# A minibinder against a DUF5069 protein from Pelagicoccus

The starting design is a helical minibinder of 87 residues that rests its first and fourth helices against the target, a DUF5069 domain-containing protein from Pelagicoccus. The structures and outcomes described here are predictions from a structural model, plausible but untested by experiment.

Target sequence: MNIRLPSEKLFGIYHLGRFIDKAHLKNQGKLSEEYLASFCSPKGLDGLFIDFFKLDQEEFLEAVANSSDTARDQEIVSWVLSKVSEEQIEEWNEFAFNLGRPGTPSRERFEQVLPVKYPNLPPDFPGTVFEAIEADEKN

Starting binder sequence: SMAKVYETLKGLVDGKTTPIFKEVFDLVLEAAEIAARDPDYKKNPEFQKALARLKELKGELPKIHDPRERLVTRVLIESIELFVKNN

The binder's helix 1 lays Met2, Val5, Thr8, Leu9 and Leu12 along the target's Ala71 to Ser82 stretch, which is mostly helical. From helix 4, Val75, Glu78, Ser79 and Leu82 gather around Phe11, an aromatic residue in a target loop. At one end of this patch, binder Arg68 hydrogen-bonds to the backbone of target Leu81 and Val84. At the other, binder Asn87 does the same with target Thr70.

## Round 1: S79E

The binder's Ser79, in helix 4, lies against target Phe11 and makes a backbone hydrogen bond to target Gln74. In terms of predicted binding, S79E is a large step backward from the running best, which is still the starting design. The model finds no reliable placement for the variant. A likely reason is that glutamate is too long for this spot and brings a charge beside a nonpolar ring. Serine stays.

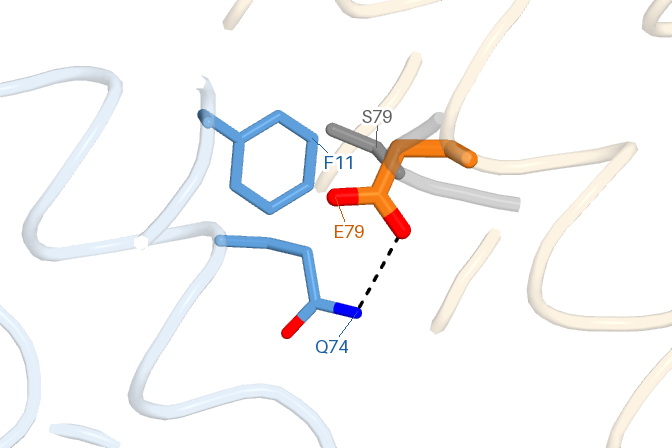
S79E beside target Phe11 and Gln74, with the old side chain in gray, the new one in orange and target residues in blue. Throughout, dashed lines are the polar contacts of just the one model drawn; the text goes by what most predictions agree on, which may be fewer bonds.

## Round 2: P67Y

Binder Pro67, in helix 4, only grazes target Glu86. The P67Y variant is predicted to be a much weaker binder than the running best, and is dropped. Tyrosine rests more fully against Glu86, so the contacts do not explain the loss. Proline's rigid ring may help set the local backbone, and with it the position of neighboring Arg68.

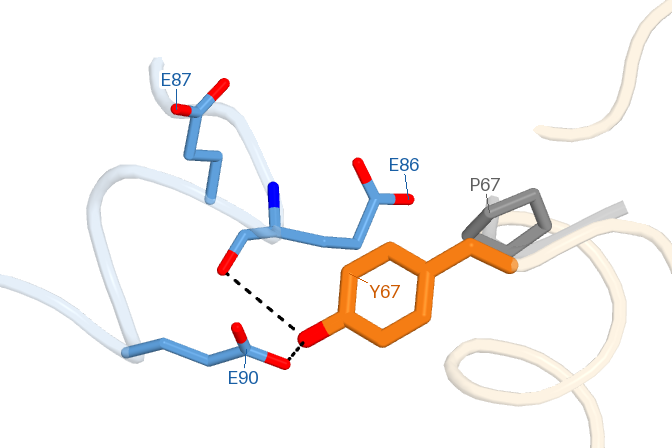
P67Y with target Glu86, Glu87 and Glu90.

## Round 3: F83S

Binder Phe83, late in helix 4, makes glancing contact with target Thr70 and Gln74. Once F83S is introduced, the binder is expected to be neither tighter nor weaker, and phenylalanine is retained. Serine just brushes Gln74. Removing a whole ring at so little cost suggests that it contributes little to this edge of the interface.

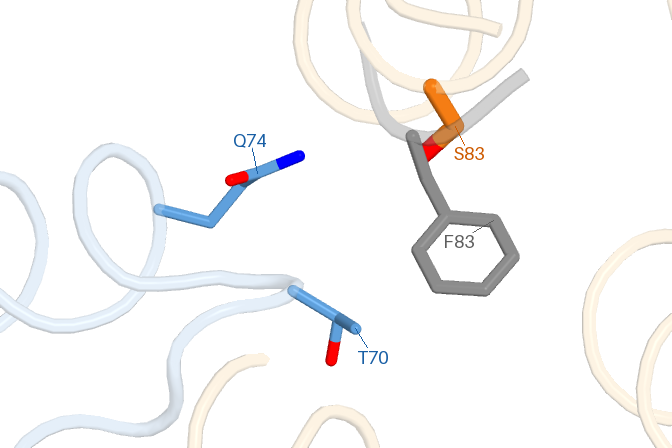
F83S with target Thr70 and Gln74.

## Round 4: L29K

Leu29 belongs to the binder's helix 2 and has no lasting contact with the target. In simulations of the complex, the L29K variant is predicted to bind more favorably than the running best, and it takes its place. Lysine is no more engaged with the target than leucine, so any benefit is presumably indirect. A charged side chain may suit this part of the binder's own fold better.

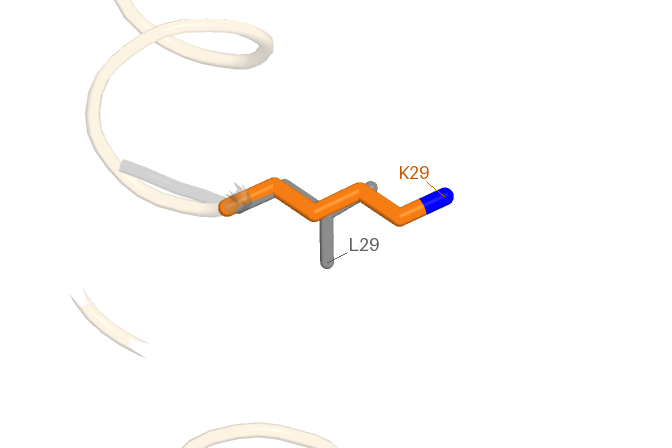
L29K, with no target residue near enough to be drawn.

## Round 5: F83Y

F83Y adds a hydroxyl to the binder ring that skims target Thr70 and Gln74. When it is applied, binding is predicted to strengthen, and the change is carried forward alongside L29K. Tyr83 settles against Thr70. Its longer reach and polar tip may suit this polar loop residue, although no new hydrogen bond is evident.

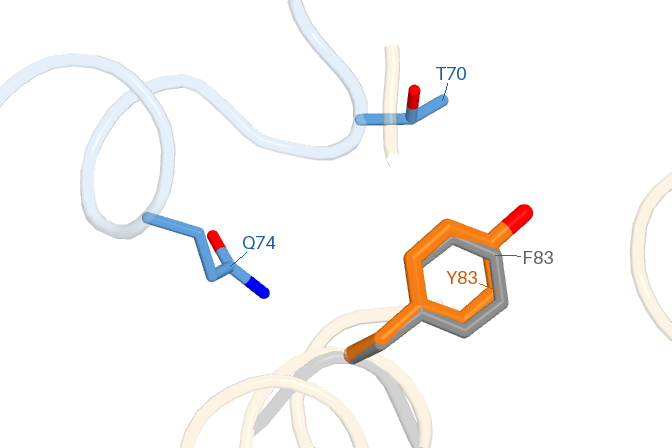
F83Y with target Thr70 and Gln74.

## Round 6: S1H and S79Q

The binder's N-terminal Ser1 makes backbone hydrogen bonds to target Ser68 and Glu75, while Ser79 leans on target Gln74 and bonds to it through the backbone. With S1H and S79Q, the variant looks in the model like a far worse binder than the running best, and neither change is kept.

His1 touches Ser68 and Glu75 and hydrogen-bonds to the latter. Gln79 keeps the bond to Gln74 and also meets Phe11, but binder Tyr83 loses its hold on Thr70. A longer side chain at 79 may push helix 4 outward, which would agree with round 1, but the two changes cannot be separated.

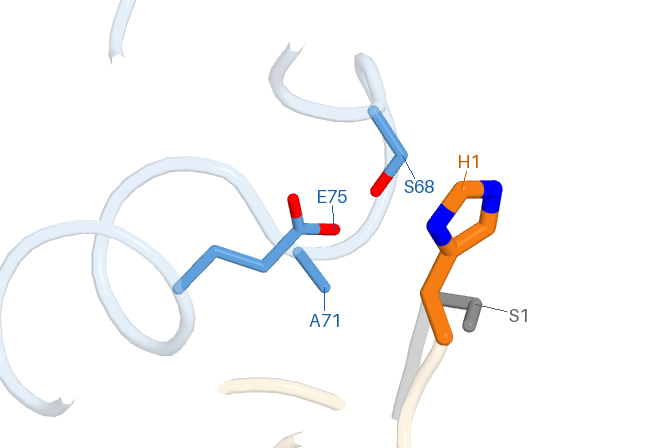
S1H with target Ser68, Ala71 and Glu75.

## Round 7: L12G

Binder Leu12, in helix 1, sits against target Leu81 and Ser82. For predicted binding, L12G is neither a gain nor a loss relative to the running best, so leucine remains. Glycine has no side chain and makes no persistent contact. The leucine's packing therefore appears dispensable, perhaps because binder Arg68 and Val75 also engage Leu81.

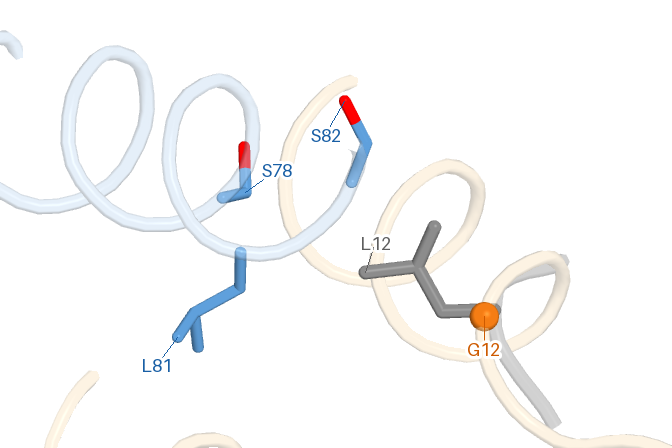
L12G with target Ser78, Leu81 and Ser82.

## Round 8: N87L

The binder's C-terminal Asn87 rests on target Thr70 and hydrogen-bonds to its backbone. The N87L variant is computed to be a weaker binder than the running best and is set aside. Leucine hardly reaches Thr70. It is similar in size to asparagine but has no amide to pair with the loop backbone, so the missing hydrogen bond is the probable cause.

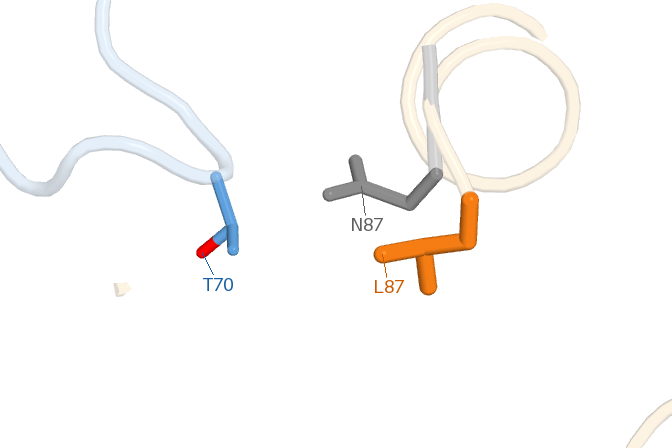
N87L with target Thr70.

## Round 9: Y83V

Binder Tyr83 lies against target Thr70. With Y83V in place, the predicted binding becomes weaker, and tyrosine stays. Valine only brushes target Gln74. Binder Ser79 also loses its packing with Gln74, and Asn87 its hydrogen bond to the Thr70 backbone. Like serine and phenylalanine, valine fails to settle on Thr70, which suggests that tyrosine's reach helps seat this end of the binder.

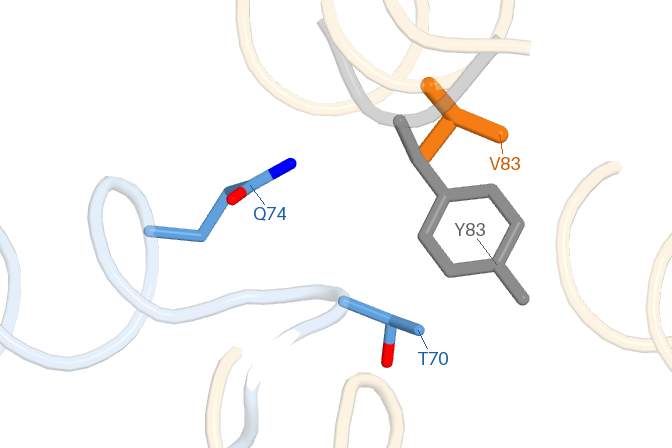
Y83V with target Thr70 and Gln74.

## Round 10: Y6V and T8K

Both positions are in the binder's helix 1, where Tyr6 has no regular contact with the target and Thr8 touches target Ser78. In simulations of the complex, the variant with Y6V and T8K is predicted to bind more favorably than the running best. Both changes are carried forward, joining L29K and F83Y.

Val6 stays clear of the target, Lys8 keeps the contact with Ser78, and binder Arg68 gains packing against target Glu86. Lysine favors helices more than threonine does, and its charge may suit the nearby acidic residues of the target. Neither change is tested alone, however, so the credit belongs to the pair.

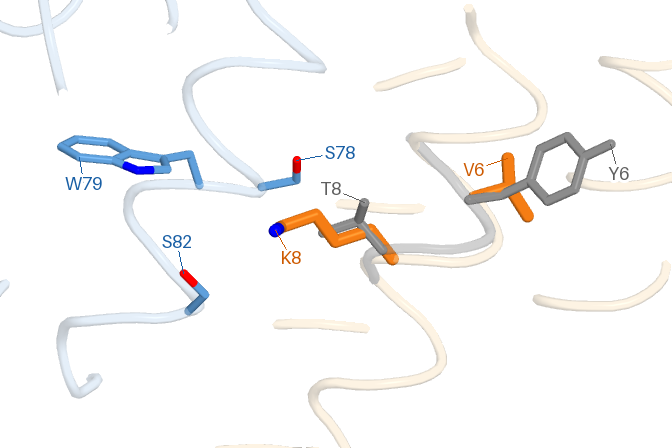
T8K and Y6V with target Ser78, Trp79 and Ser82.

## Round 11: S79P

Binder Ser79 now nestles against target Phe11 and Gln74, with its backbone hydrogen bond to Gln74 intact. When S79P is applied, binding is expected to weaken sharply, and the change is discarded. No dependable bound arrangement emerges. Proline lacks a backbone amide hydrogen and tends to kink helices, so it probably distorts helix 4 where it meets the target. Its small size cannot make up for that.

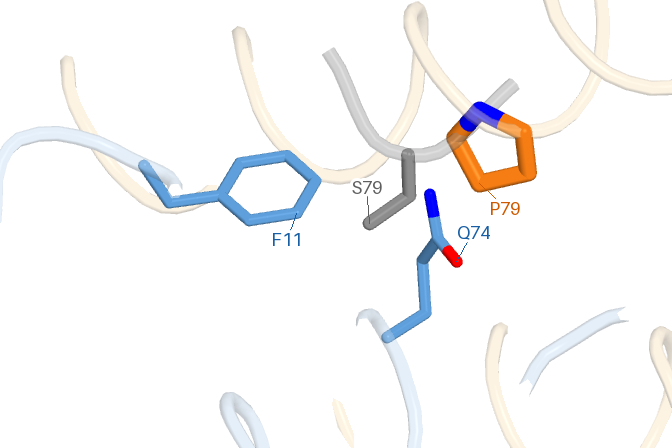
S79P with target Phe11 and Gln74.

## Round 12: E78L

Binder Glu78, in helix 4, flanks target Phe11. The E78L variant looks, by prediction, like a worse binder than the running best, and glutamate is kept. Leucine touches Phe11 too, so the contacts offer no clear explanation. Glutamate may lay its methylene groups along the ring while leaving its charged tip in water, something leucine cannot do.

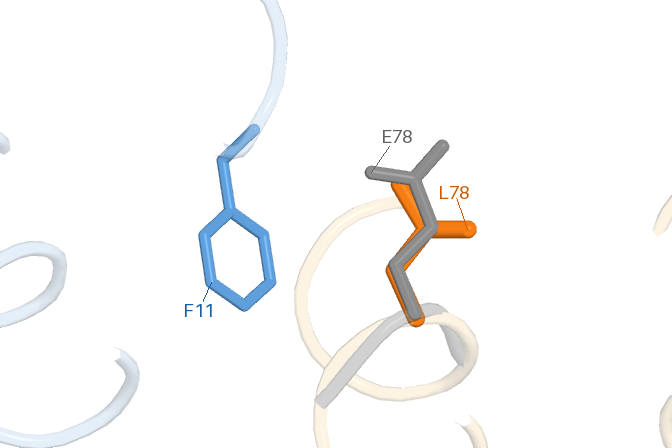
E78L with target Phe11.

## Round 13: S1Y and V5L

Binder Ser1 makes a backbone hydrogen bond to target Glu75, and Val5 sits against target Gln74 and Glu75. In terms of modelled binding, S1Y with V5L is a major step backward from the running best, and the pair is dropped.

Tyr1 loses the hydrogen bond and only grazes target Ala71, while Leu5 keeps valine's partners. Binder Met2 comes away from Ala71 and Gln74, and Lys8 from Ser78. The added bulk seems to lift helix 1 off the target, though either change could be responsible.

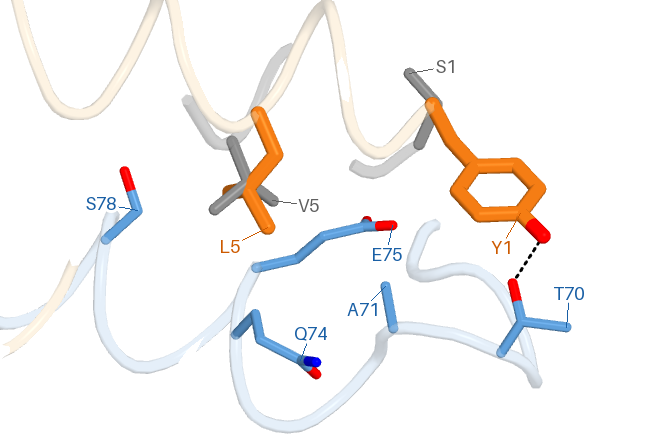
S1Y and V5L with target Thr70, Ala71, Gln74, Glu75 and Ser78.

## Round 14: L12P and N86K

Binder Leu12 contacts target Leu81 and Ser82, and binder Asn86, in helix 4, lightly touches target Asp73. The variant with L12P and N86K is predicted to bind far more weakly than the running best, so neither is adopted.

Pro12 makes no sustained contact, and Lys86 remains at the fringe of Asp73 without forming a salt bridge. Binder Arg68 loses its packing with target Glu86, as does Leu82 with Asp73. Since glycine is tolerated at 12, the missing leucine is unlikely to be the whole cause. Proline may distort helix 1, but an effect of Lys86 cannot be excluded.

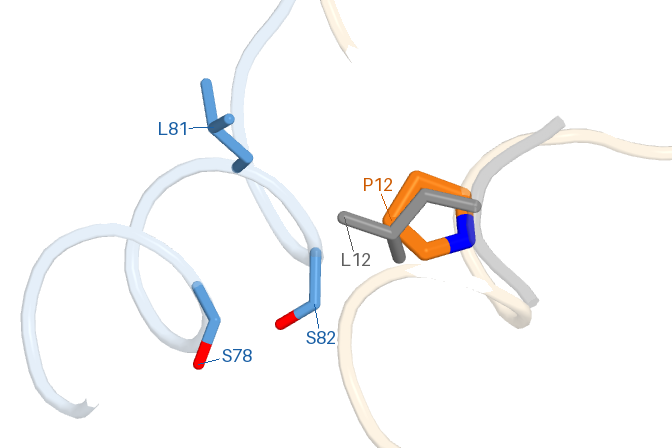
L12P with target Ser78, Leu81 and Ser82.

## Round 15: M2I

Binder Met2, at the start of helix 1, spans target Ala71 and Gln74. Once M2I is introduced, predicted binding is about the same, and methionine stays. Isoleucine keeps only the Gln74 contact, and binder Ser79 slips away from target Phe11. Another hydrophobic side chain of similar size appears to serve adequately here.

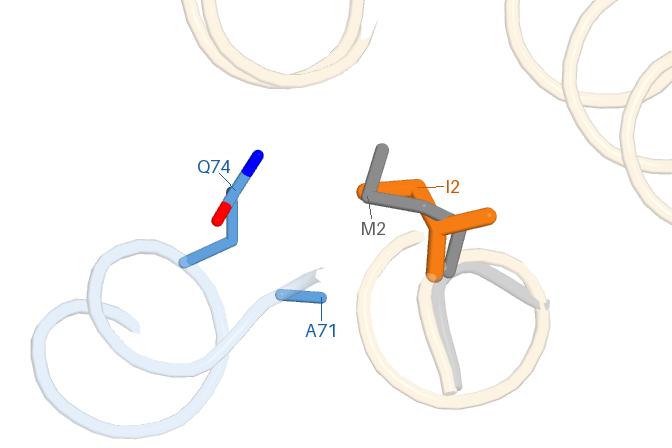
M2I with target Ala71 and Gln74.

## Round 16: V75L

Binder Val75, in helix 4, fits against target Phe11 and Leu81. In the modelled complex, the V75L variant is expected to bind far less favorably than the running best, and it is not kept. It cannot be placed on the target with confidence. Leucine is also hydrophobic, so shape is the likely problem: it is longer and branches farther out, and may not fit the space that valine fills.

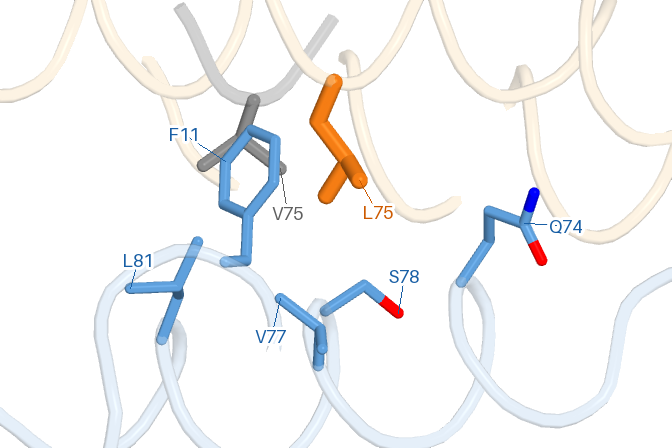
V75L with target Phe11, Gln74, Val77, Ser78 and Leu81.

## What the target wants from a binder

The best design overall comes from round 10 and carries Y6V, T8K, L29K and F83Y. It is predicted to bind far better than the starting design, and its interface is modelled with confidence.

Final binder sequence: SMAKVVEKLKGLVDGKTTPIFKEVFDLVKEAAEIAARDPDYKKNPEFQKALARLKELKGELPKIHDPRERLVTRVLIESIELYVKNN

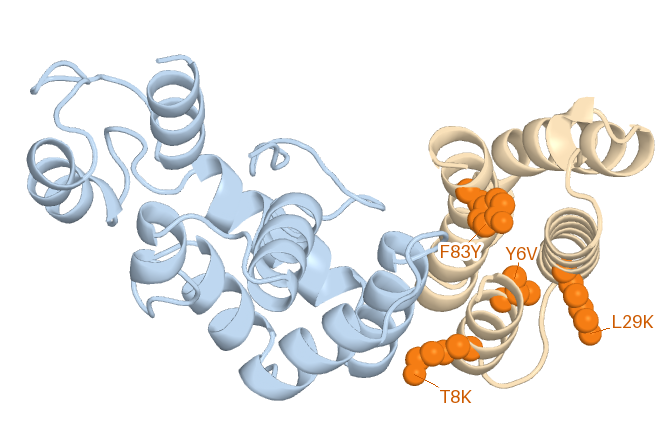
The final complex, with the target in pale blue, the binder in pale orange and the side chains that differ from the start as orange spheres.

The predictions favor a close fit around target Phe11, with compact valine at binder position 75 and small serine at 79, flanked by Glu78 and Leu82. Toward the target's Thr70 loop, they favor a long aromatic side chain with a polar tip at 83 and a hydrogen-bonding amide at 87. At the opposite end, they favor keeping Pro67. Its neighbor Arg68, never varied, bonds to the target backbone and forms a salt bridge with target Glu86 in the final model.

On helix 1, the favored design keeps small residues at 1 and 5 and pairs Val6 with Lys8. Position 2 tolerates isoleucine and position 12 tolerates glycine, while away from the interface lysine is preferred to leucine at 29.

The predictions argue against larger side chains at 75 and 79, new prolines within the contacting helices, combined bulk at 1 and 5, and leucine in place of the polar residues at 78 and 87.